# Side-chain requirements of a minibinder against a Deinococcus monooxygenase domain protein

The target is an antibiotic biosynthesis monooxygenase domain protein from Deinococcus. Its site is a mostly helical surface on which aliphatic and aromatic side chains lie among charged ones.

Target sequence: MSPINLFATLTPAPGQADALRAGLLVIAPYSRQENGCERYELLESGGDDTLRFHVIERFTDEAALQAHGDSDHFRAFSARFGEWLVGPPEVIQARDLPA

Starting sequence of the 93-residue minibinder: SLEEELEELVEEAARVLSRFSLDEAREVLKIFVLMVKKKLSKEAFEEAERVVEEAESPEEAARATLRFLREHVRPDDLMNFITDAKRFFEENQ

A model of the two together, with the target as the first chain:
């Protein structure tokens, strides 16, 4: 079983930045409580028309990532993607770089 | 008790959400309603959505929504929800 790292970027639709930010603030503490969630950090970049939100995530294995996607808090959050986002989240999946 | 824990949550939510715009407060509360959707009848879920949308202030939205969930979510499920929701409000003090 290998850890899964995700870098997700969410671009708010016009007028939706505050709502998206509120949604991210709600799901983060619940995500961090998940049994296989090792990292869940919220970041934002840019501003005004270039504002984007980012989530740095780490899960112990694929089953933990699946549990995150099936969770009540993630499903509640993702149900709003069509309203909040200009397009689907941009996700980069990465493996650890061993030292 | 459950009633004491809920009223503590209600007042904390009203205080924290008062710093949000009404639209932001509604979005937070909509997510909370969606998180317990499986614990509500279809009719109760639809009514919870109306309660959120009809509120005229962040404080009213917090109080009305959370007290509505008290009446429609089983005690065990409600206590779990209260415990989890307090984390959001503690992080957004």
């Amino acid at each position: 079983m290998s850890p899964i790292n995700l870098f997700a970027t969410l671009t708010p639709a016009p007028g939706q930045a505050d709502a998206l930010r509120a949604g991210l603030l709600v799901i983060a503490p619940y995500s961090r409580q998940e049994n296989g969630c090792e990292r869940y950090e919220l970041l934002e970049s840019g501003g005004d028309d270039t504002l984007r939100f980012h989530v740095i995530e780490r899960f112990t294995d694929e089953a933990a990532l699946q549990a995150h996607g099936d969770s009540d808090h993630f499903r509640a959050f993702s149900a709003r993607f069509g309203e909040w986002l200009v397009g689907p989240p941009e996700v980069i999946q990465a493996r650890d770089l061993p030292a | 008790s459950l009633e004491e824990e809920l009223e503590e949550l209600v007042e904390e939510a009203a205080r924290v959400l008062s710093r949000f715009s009404l639209d932001e407060a509604r979005e937070v509360l909509k997510i909370f309603v969606l998180m317990v959707k499986k614990k509500l009848s279809k009719e109760a879920f639809e009514e919870a959505e109306r309660v959120v949308e009809e509120a005229e202030s962040p404080e009213e939205a917090a109080r009305a929504t959370l007290r509505f969930l008290r009446e429609h979510v089983r005690p065990d499920d409600l206590m779990n929800f209260i415990t989890d929701a307090k984390r959001f409000f503690e992080e957004n003090q």

Initially, binder helix 2 lays V28, I31, F32 and M35 across a patch that includes target V26 and Y30, while helix 5 meets target L25, P29 and Y30. All structures and effects described here come from computation, with no experimental measurement. Each mutant is made from, and compared with, the parent sequence, meaning the best design up to that point.

## The nonpolar face of helix 2

M35Q scores below the parent sequence. The binder's methionine rests against target Y30 and H73, whereas glutamine yields no reliable model of the complex. A polar amide is probably a poor substitute against these rings.

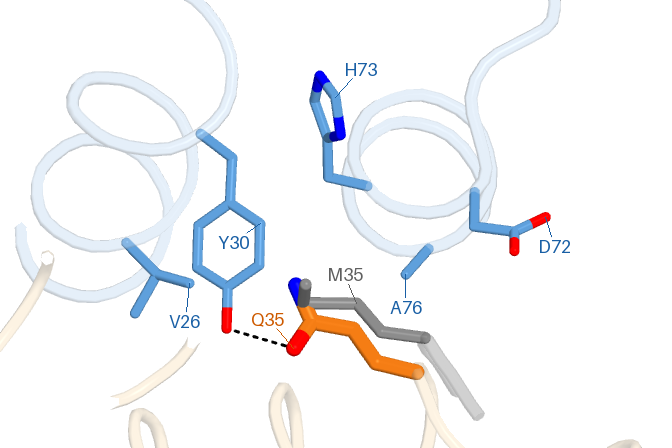
Binder M35Q, with the old side chain in gray, the new in orange, and target V26, Y30, D72, H73 and A76 in blue. The close-ups each come from a single predicted structure, whose polar contacts are dashed; the discussion ignores those that don't recur across predictions.

V28Y/M35I is also inferior by the score. Binder V28 normally touches target V26, so both changes alter nonpolar contacts, one adding bulk and the other branching. The mutant cannot be placed with confidence, and neither change can be blamed alone.

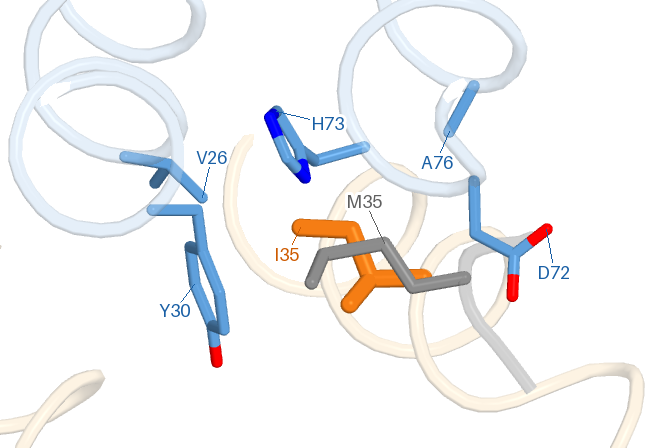
Binder M35I near target Y30, H73 and A76.

V28W/I31L is expected to hurt. In the parent sequence, binder I31 lies against target G23, V26 and W84, but the mutant's placement is uncertain. Tryptophan may be too large for position 28, as tyrosine may have been, although neither is tested alone.

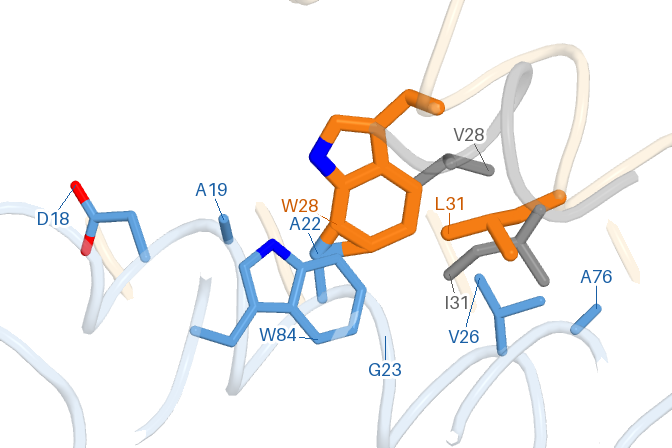
Binder V28W/I31L with target A22, G23, V26 and W84.

## Helix 5 and the adjoining loop

D84I scores level with the parent sequence and is not adopted. Either binder residue touches target Y30 and makes a backbone hydrogen bond with it, so the carboxylate appears dispensable.

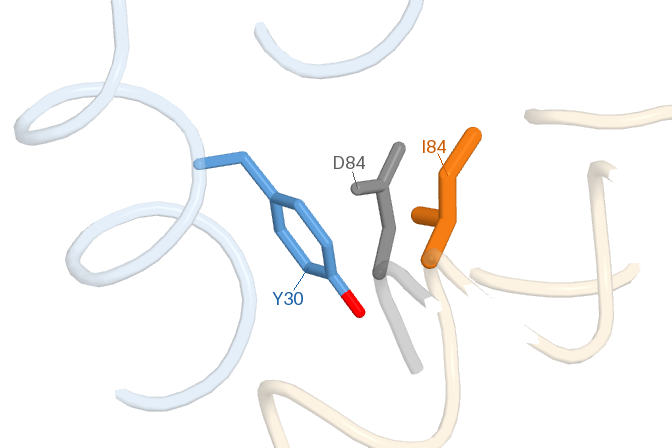
Binder D84I beside target Y30.

D84I/N92Y scores above the parent sequence, and both changes are carried forward. In the loop after helix 5, N92 only grazes target L25, whereas tyrosine covers target L25 and P29 and hydrogen-bonds to the L25 backbone. Binder R87 also gains a hydrogen bond to target Q33. Since D84I alone is neutral, the tyrosine's greater reach probably accounts for the gain.

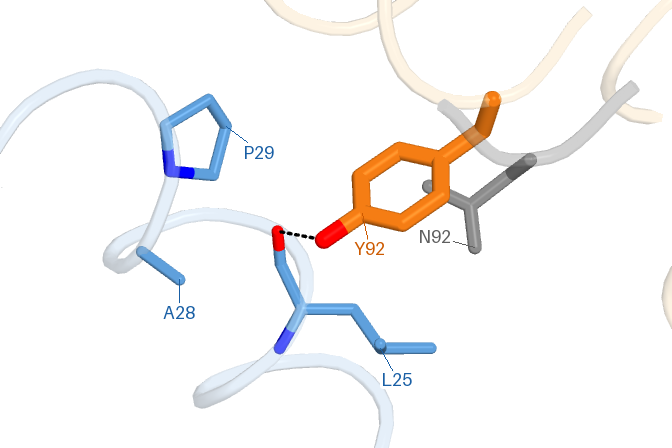
Binder N92Y with target L25, A28 and P29.

F81H/F88E is more likely to bind, by the model, and becomes the parent sequence. Binder F81 has no consistent partner, but histidine meets target Y30 and hydrogen-bonds to it. At binder position 88, glutamate gives up the ring's contacts with target V26 and Y30, keeps L25 and forms a salt bridge with R32. Elsewhere, binder K38 pairs with target D72, while binder I84 and R87 lose their hydrogen bonds. Either change could underlie the improvement.

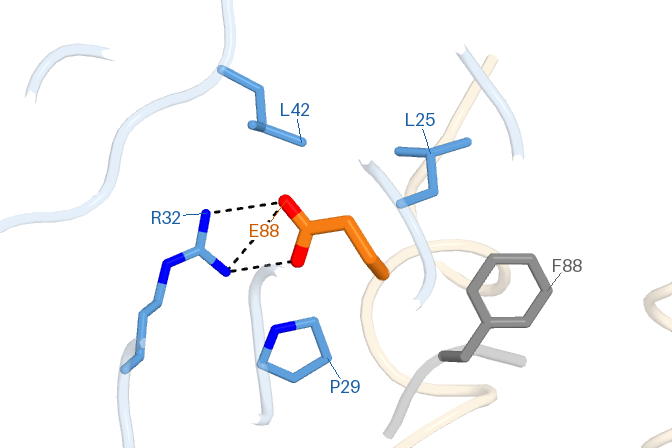
Binder F88E near target L25, P29 and R32, with the old binder superposed on the new pose.

## The two helices around target V26 and Y30

I31L is superior by the score and is retained. Leucine keeps the contact with target V26 and exchanges target W84 for G23 and A76. Moving the branch point away from the backbone may suit the surface around these small residues. The result also casts suspicion on V28W in the earlier pair, although the background has since changed.

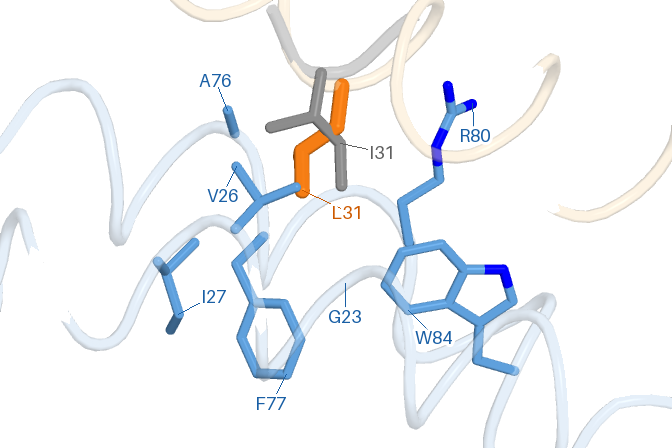
Binder I31L among target G23, V26, A76 and W84.

K30Q/R87Q scores below the parent sequence. Glutamine at binder position 30 removes a positive charge near target R80 but hardly reaches that residue, and position 87 touches target P29 either way. These contacts do not explain the decline.

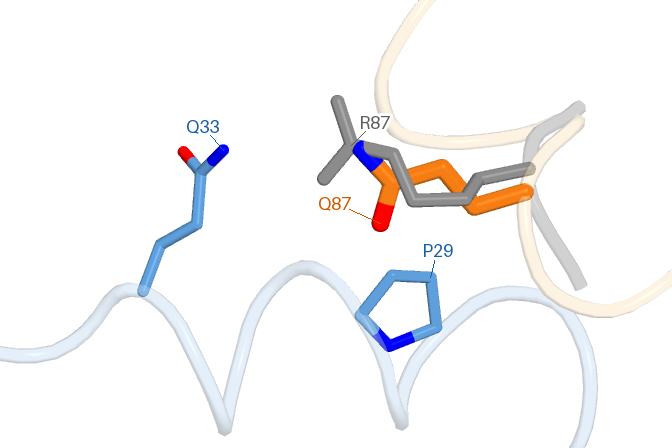
Binder R87Q beside target P29 and Q33.

M35W/I84H is far less likely to bind, by the model, which finds no dependable arrangement for it. In the parent sequence, binder M35 contacts target V26, Y30 and H73, and binder I84 contacts target P29, Y30 and Q33. Added bulk at the first position or polarity at the second could disturb the fit around their shared tyrosine.

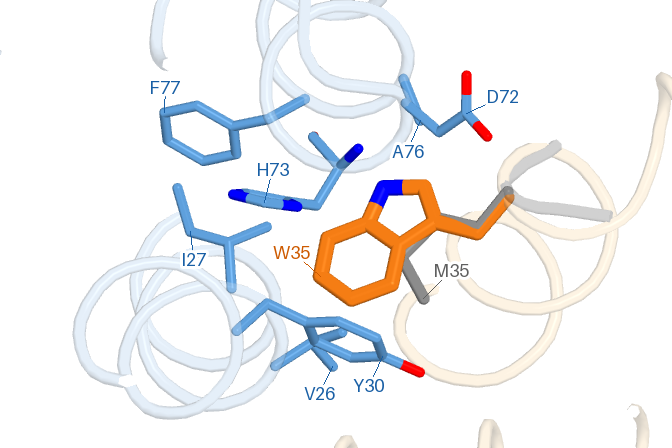
Binder M35W, superposed on the earlier pose, near target V26, Y30 and H73.

L31I/E88F is expected to hurt greatly. Restoring these starting residues removes the leucine lying against target G23, V26 and A76 and the glutamate paired with target R32, and leaves the complex poorly defined. The loss agrees with the earlier preference for leucine, but the glutamate's share is not isolated.

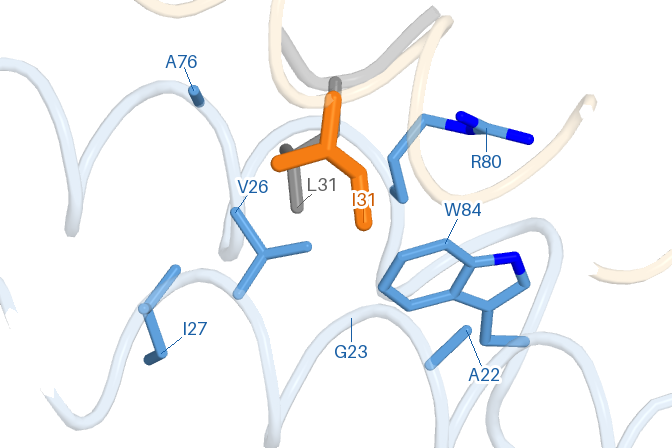
Binder L31I with target G23, V26, A76 and W84.

F89M scores far above the parent sequence and is carried forward. On helix 5, phenylalanine touches target A22, L25 and V26. Methionine keeps the latter two, and binder F20 now reaches target L25 from a loop. A slimmer, flexible side chain may let the surfaces settle together, though the contacts alone hardly explain so large a gain.

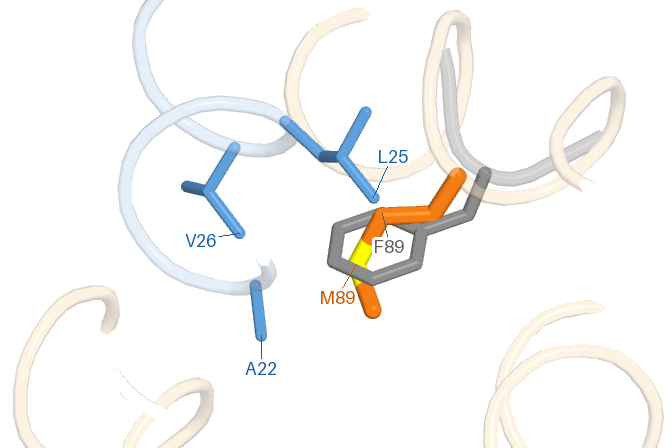
Binder F89M against target A22, L25 and V26.

M35W/E88F is greatly inferior by the score, and its binding geometry is unresolved. Tryptophan may crowd target Y30 and H73, where methionine fits, while phenylalanine cannot replace the salt bridge to target R32. The two effects cannot be separated.

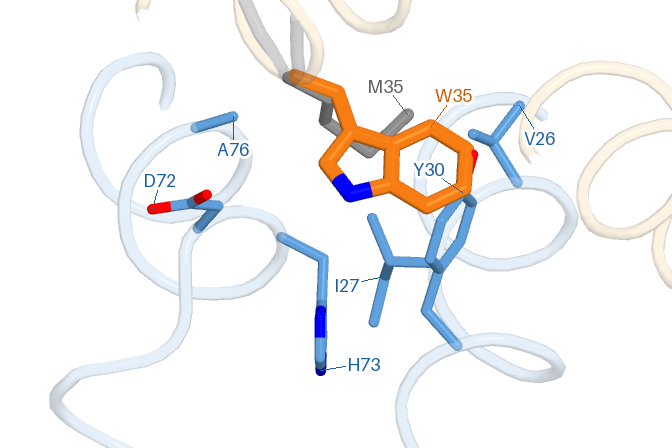
Binder M35W, overlaid on the earlier pose, beside target Y30, H73 and A76.

A85V falls far below the parent sequence. Alanine on helix 5 touches target Y30, and valine adds target V26. However, binder L31 loses target F77, binder K38 no longer lies against target D72, and the backbone hydrogen bond between binder H81 and target Y30 disappears. The extra methyl groups plausibly act as a wedge, gaining a local contact at the expense of the wider interface.

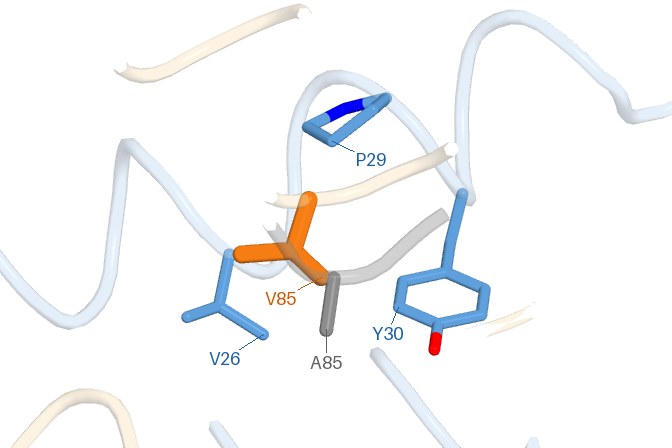
Binder A85V with target V26, P29 and Y30.

M35W/H81F is much less likely to bind, by the model, and gives no trustworthy complex. Phenylalanine lacks the polar ring through which binder H81 hydrogen-bonds to target Y30, and tryptophan again replaces the methionine beside that tyrosine. Every mutant containing M35W has fared badly, which suggests a size limit, although each carries a second change.

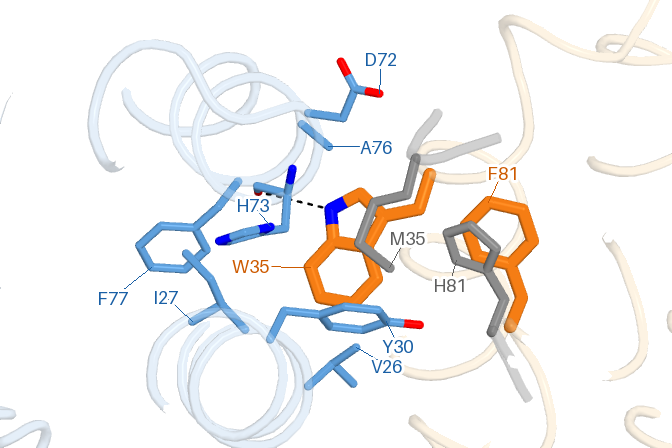
Binder M35W/H81F near target V26, Y30, H73 and F77.

## Helix 2 and the target surface from D72 to R80

M35I is expected to help and enters the parent sequence. Isoleucine preserves the contacts with target Y30 and H73 and adds A76. Binder L34 gains target R80, while binder M89 loses target V26. A compact hydrophobic residue seems to fit well here, so the earlier V28Y/M35I result may reflect the tyrosine or the different background.

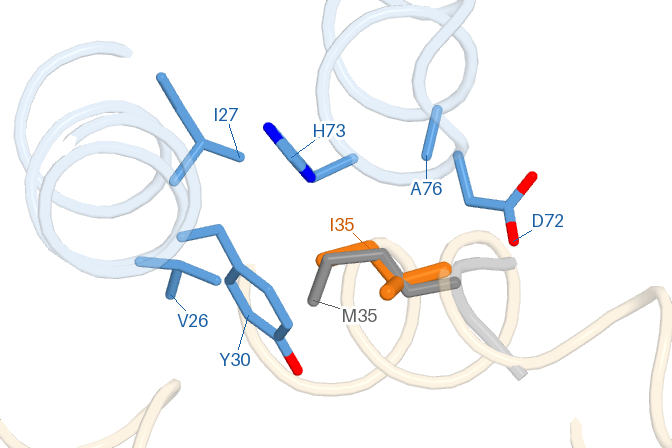
Binder M35I among target Y30, H73 and A76.

I35K/R87Q scores far below the parent sequence. Lysine reaches target D72 and hydrogen-bonds to H73 but leaves A76, and binder L31 and L34 lose target F77 and R80, respectively. Binder position 87 still touches target P29. Burying a charge may cost more than the hydrogen bond returns, though R87Q, also present in an earlier inferior mutant, may contribute.

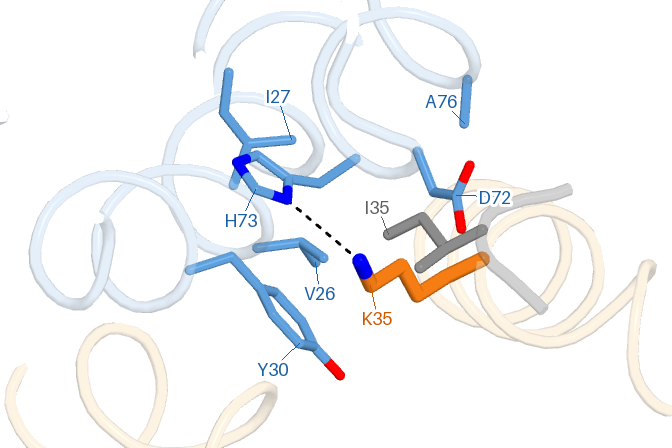
Binder I35K with target Y30, D72, H73 and A76.

L31R/I84H is expected to hurt severely, and the model cannot position it reliably. Binder L31 sits among target G23, V26, A76 and F77, a nonpolar setting that presumably disfavors arginine. Histidine also replaces the isoleucine covering target P29, Y30 and Q33, so the cause is not isolated.

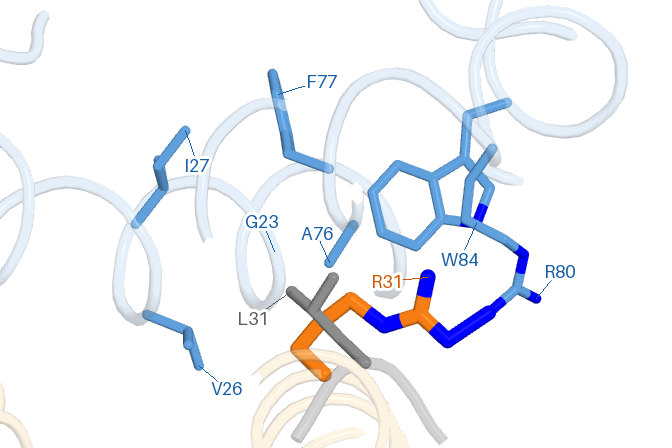
Binder L31R among target G23, V26, A76 and F77.

K30W/K38R scores about the same as the parent sequence, which is kept. Tryptophan removes the like charge near target R80 but only brushes that residue. Arginine, like lysine, forms a salt bridge with target D72 while lying near target R75, so the charge pairing there is conserved.

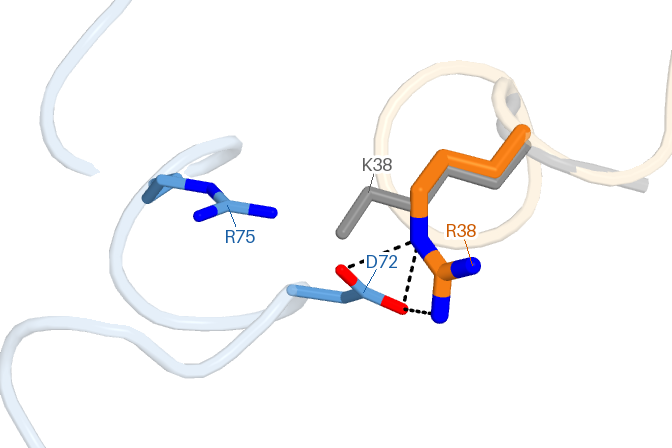
Binder K38R beside target D72 and R75.

## What the target asks of a binder

The best design carries I31L/M35I/F81H/D84I/F88E/F89M/N92Y. It scores far above the starting design, and its interface is predicted with confidence.

Final sequence: SLEEELEELVEEAARVLSRFSLDEAREVLKLFVLIVKKKLSKEAFEEAERVVEEAESPEEAARATLRFLREHVRPDDLMNHITIAKREMEEYQ

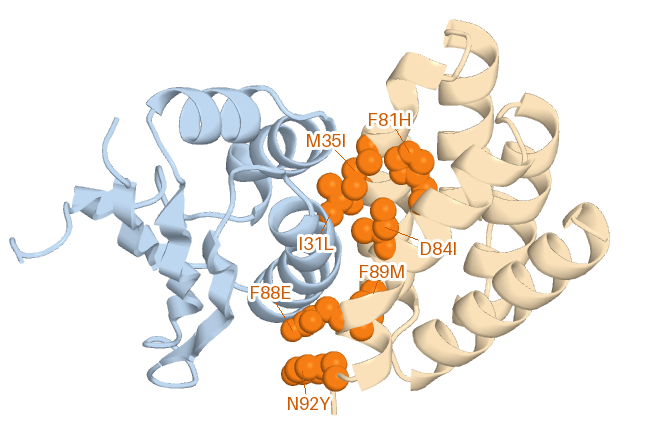
The final complex, with the target in pale blue, the binder in pale orange and side chains that differ from the start as orange spheres.

The predictions favor medium-sized aliphatic residues on binder helix 2, with L31 against target G23, V26, A76 and F77, and I35 against target Y30, H73 and A76. On helix 5 they favor a small A85 beside target Y30 and a flexible M89 against target L25. In the following loop, binder Y92 covers target L25 and, in the final model, hydrogen-bonds to target R21.

Around this core, the favored design matches polar groups: binder H81 hydrogen-bonds to target Y30, and binder E27, K38 and E88 pair with target R80, D72 and R32, respectively, although their separate contributions are unknown.

The clearest change to avoid is enlarging binder A85 to valine, and glutamine at position 35 is also disfavored on its own. Paired changes argue, less directly, against large aromatics at binder positions 28 and 35, positive charge at 31 and 35, histidine at 84 and glutamine at 87.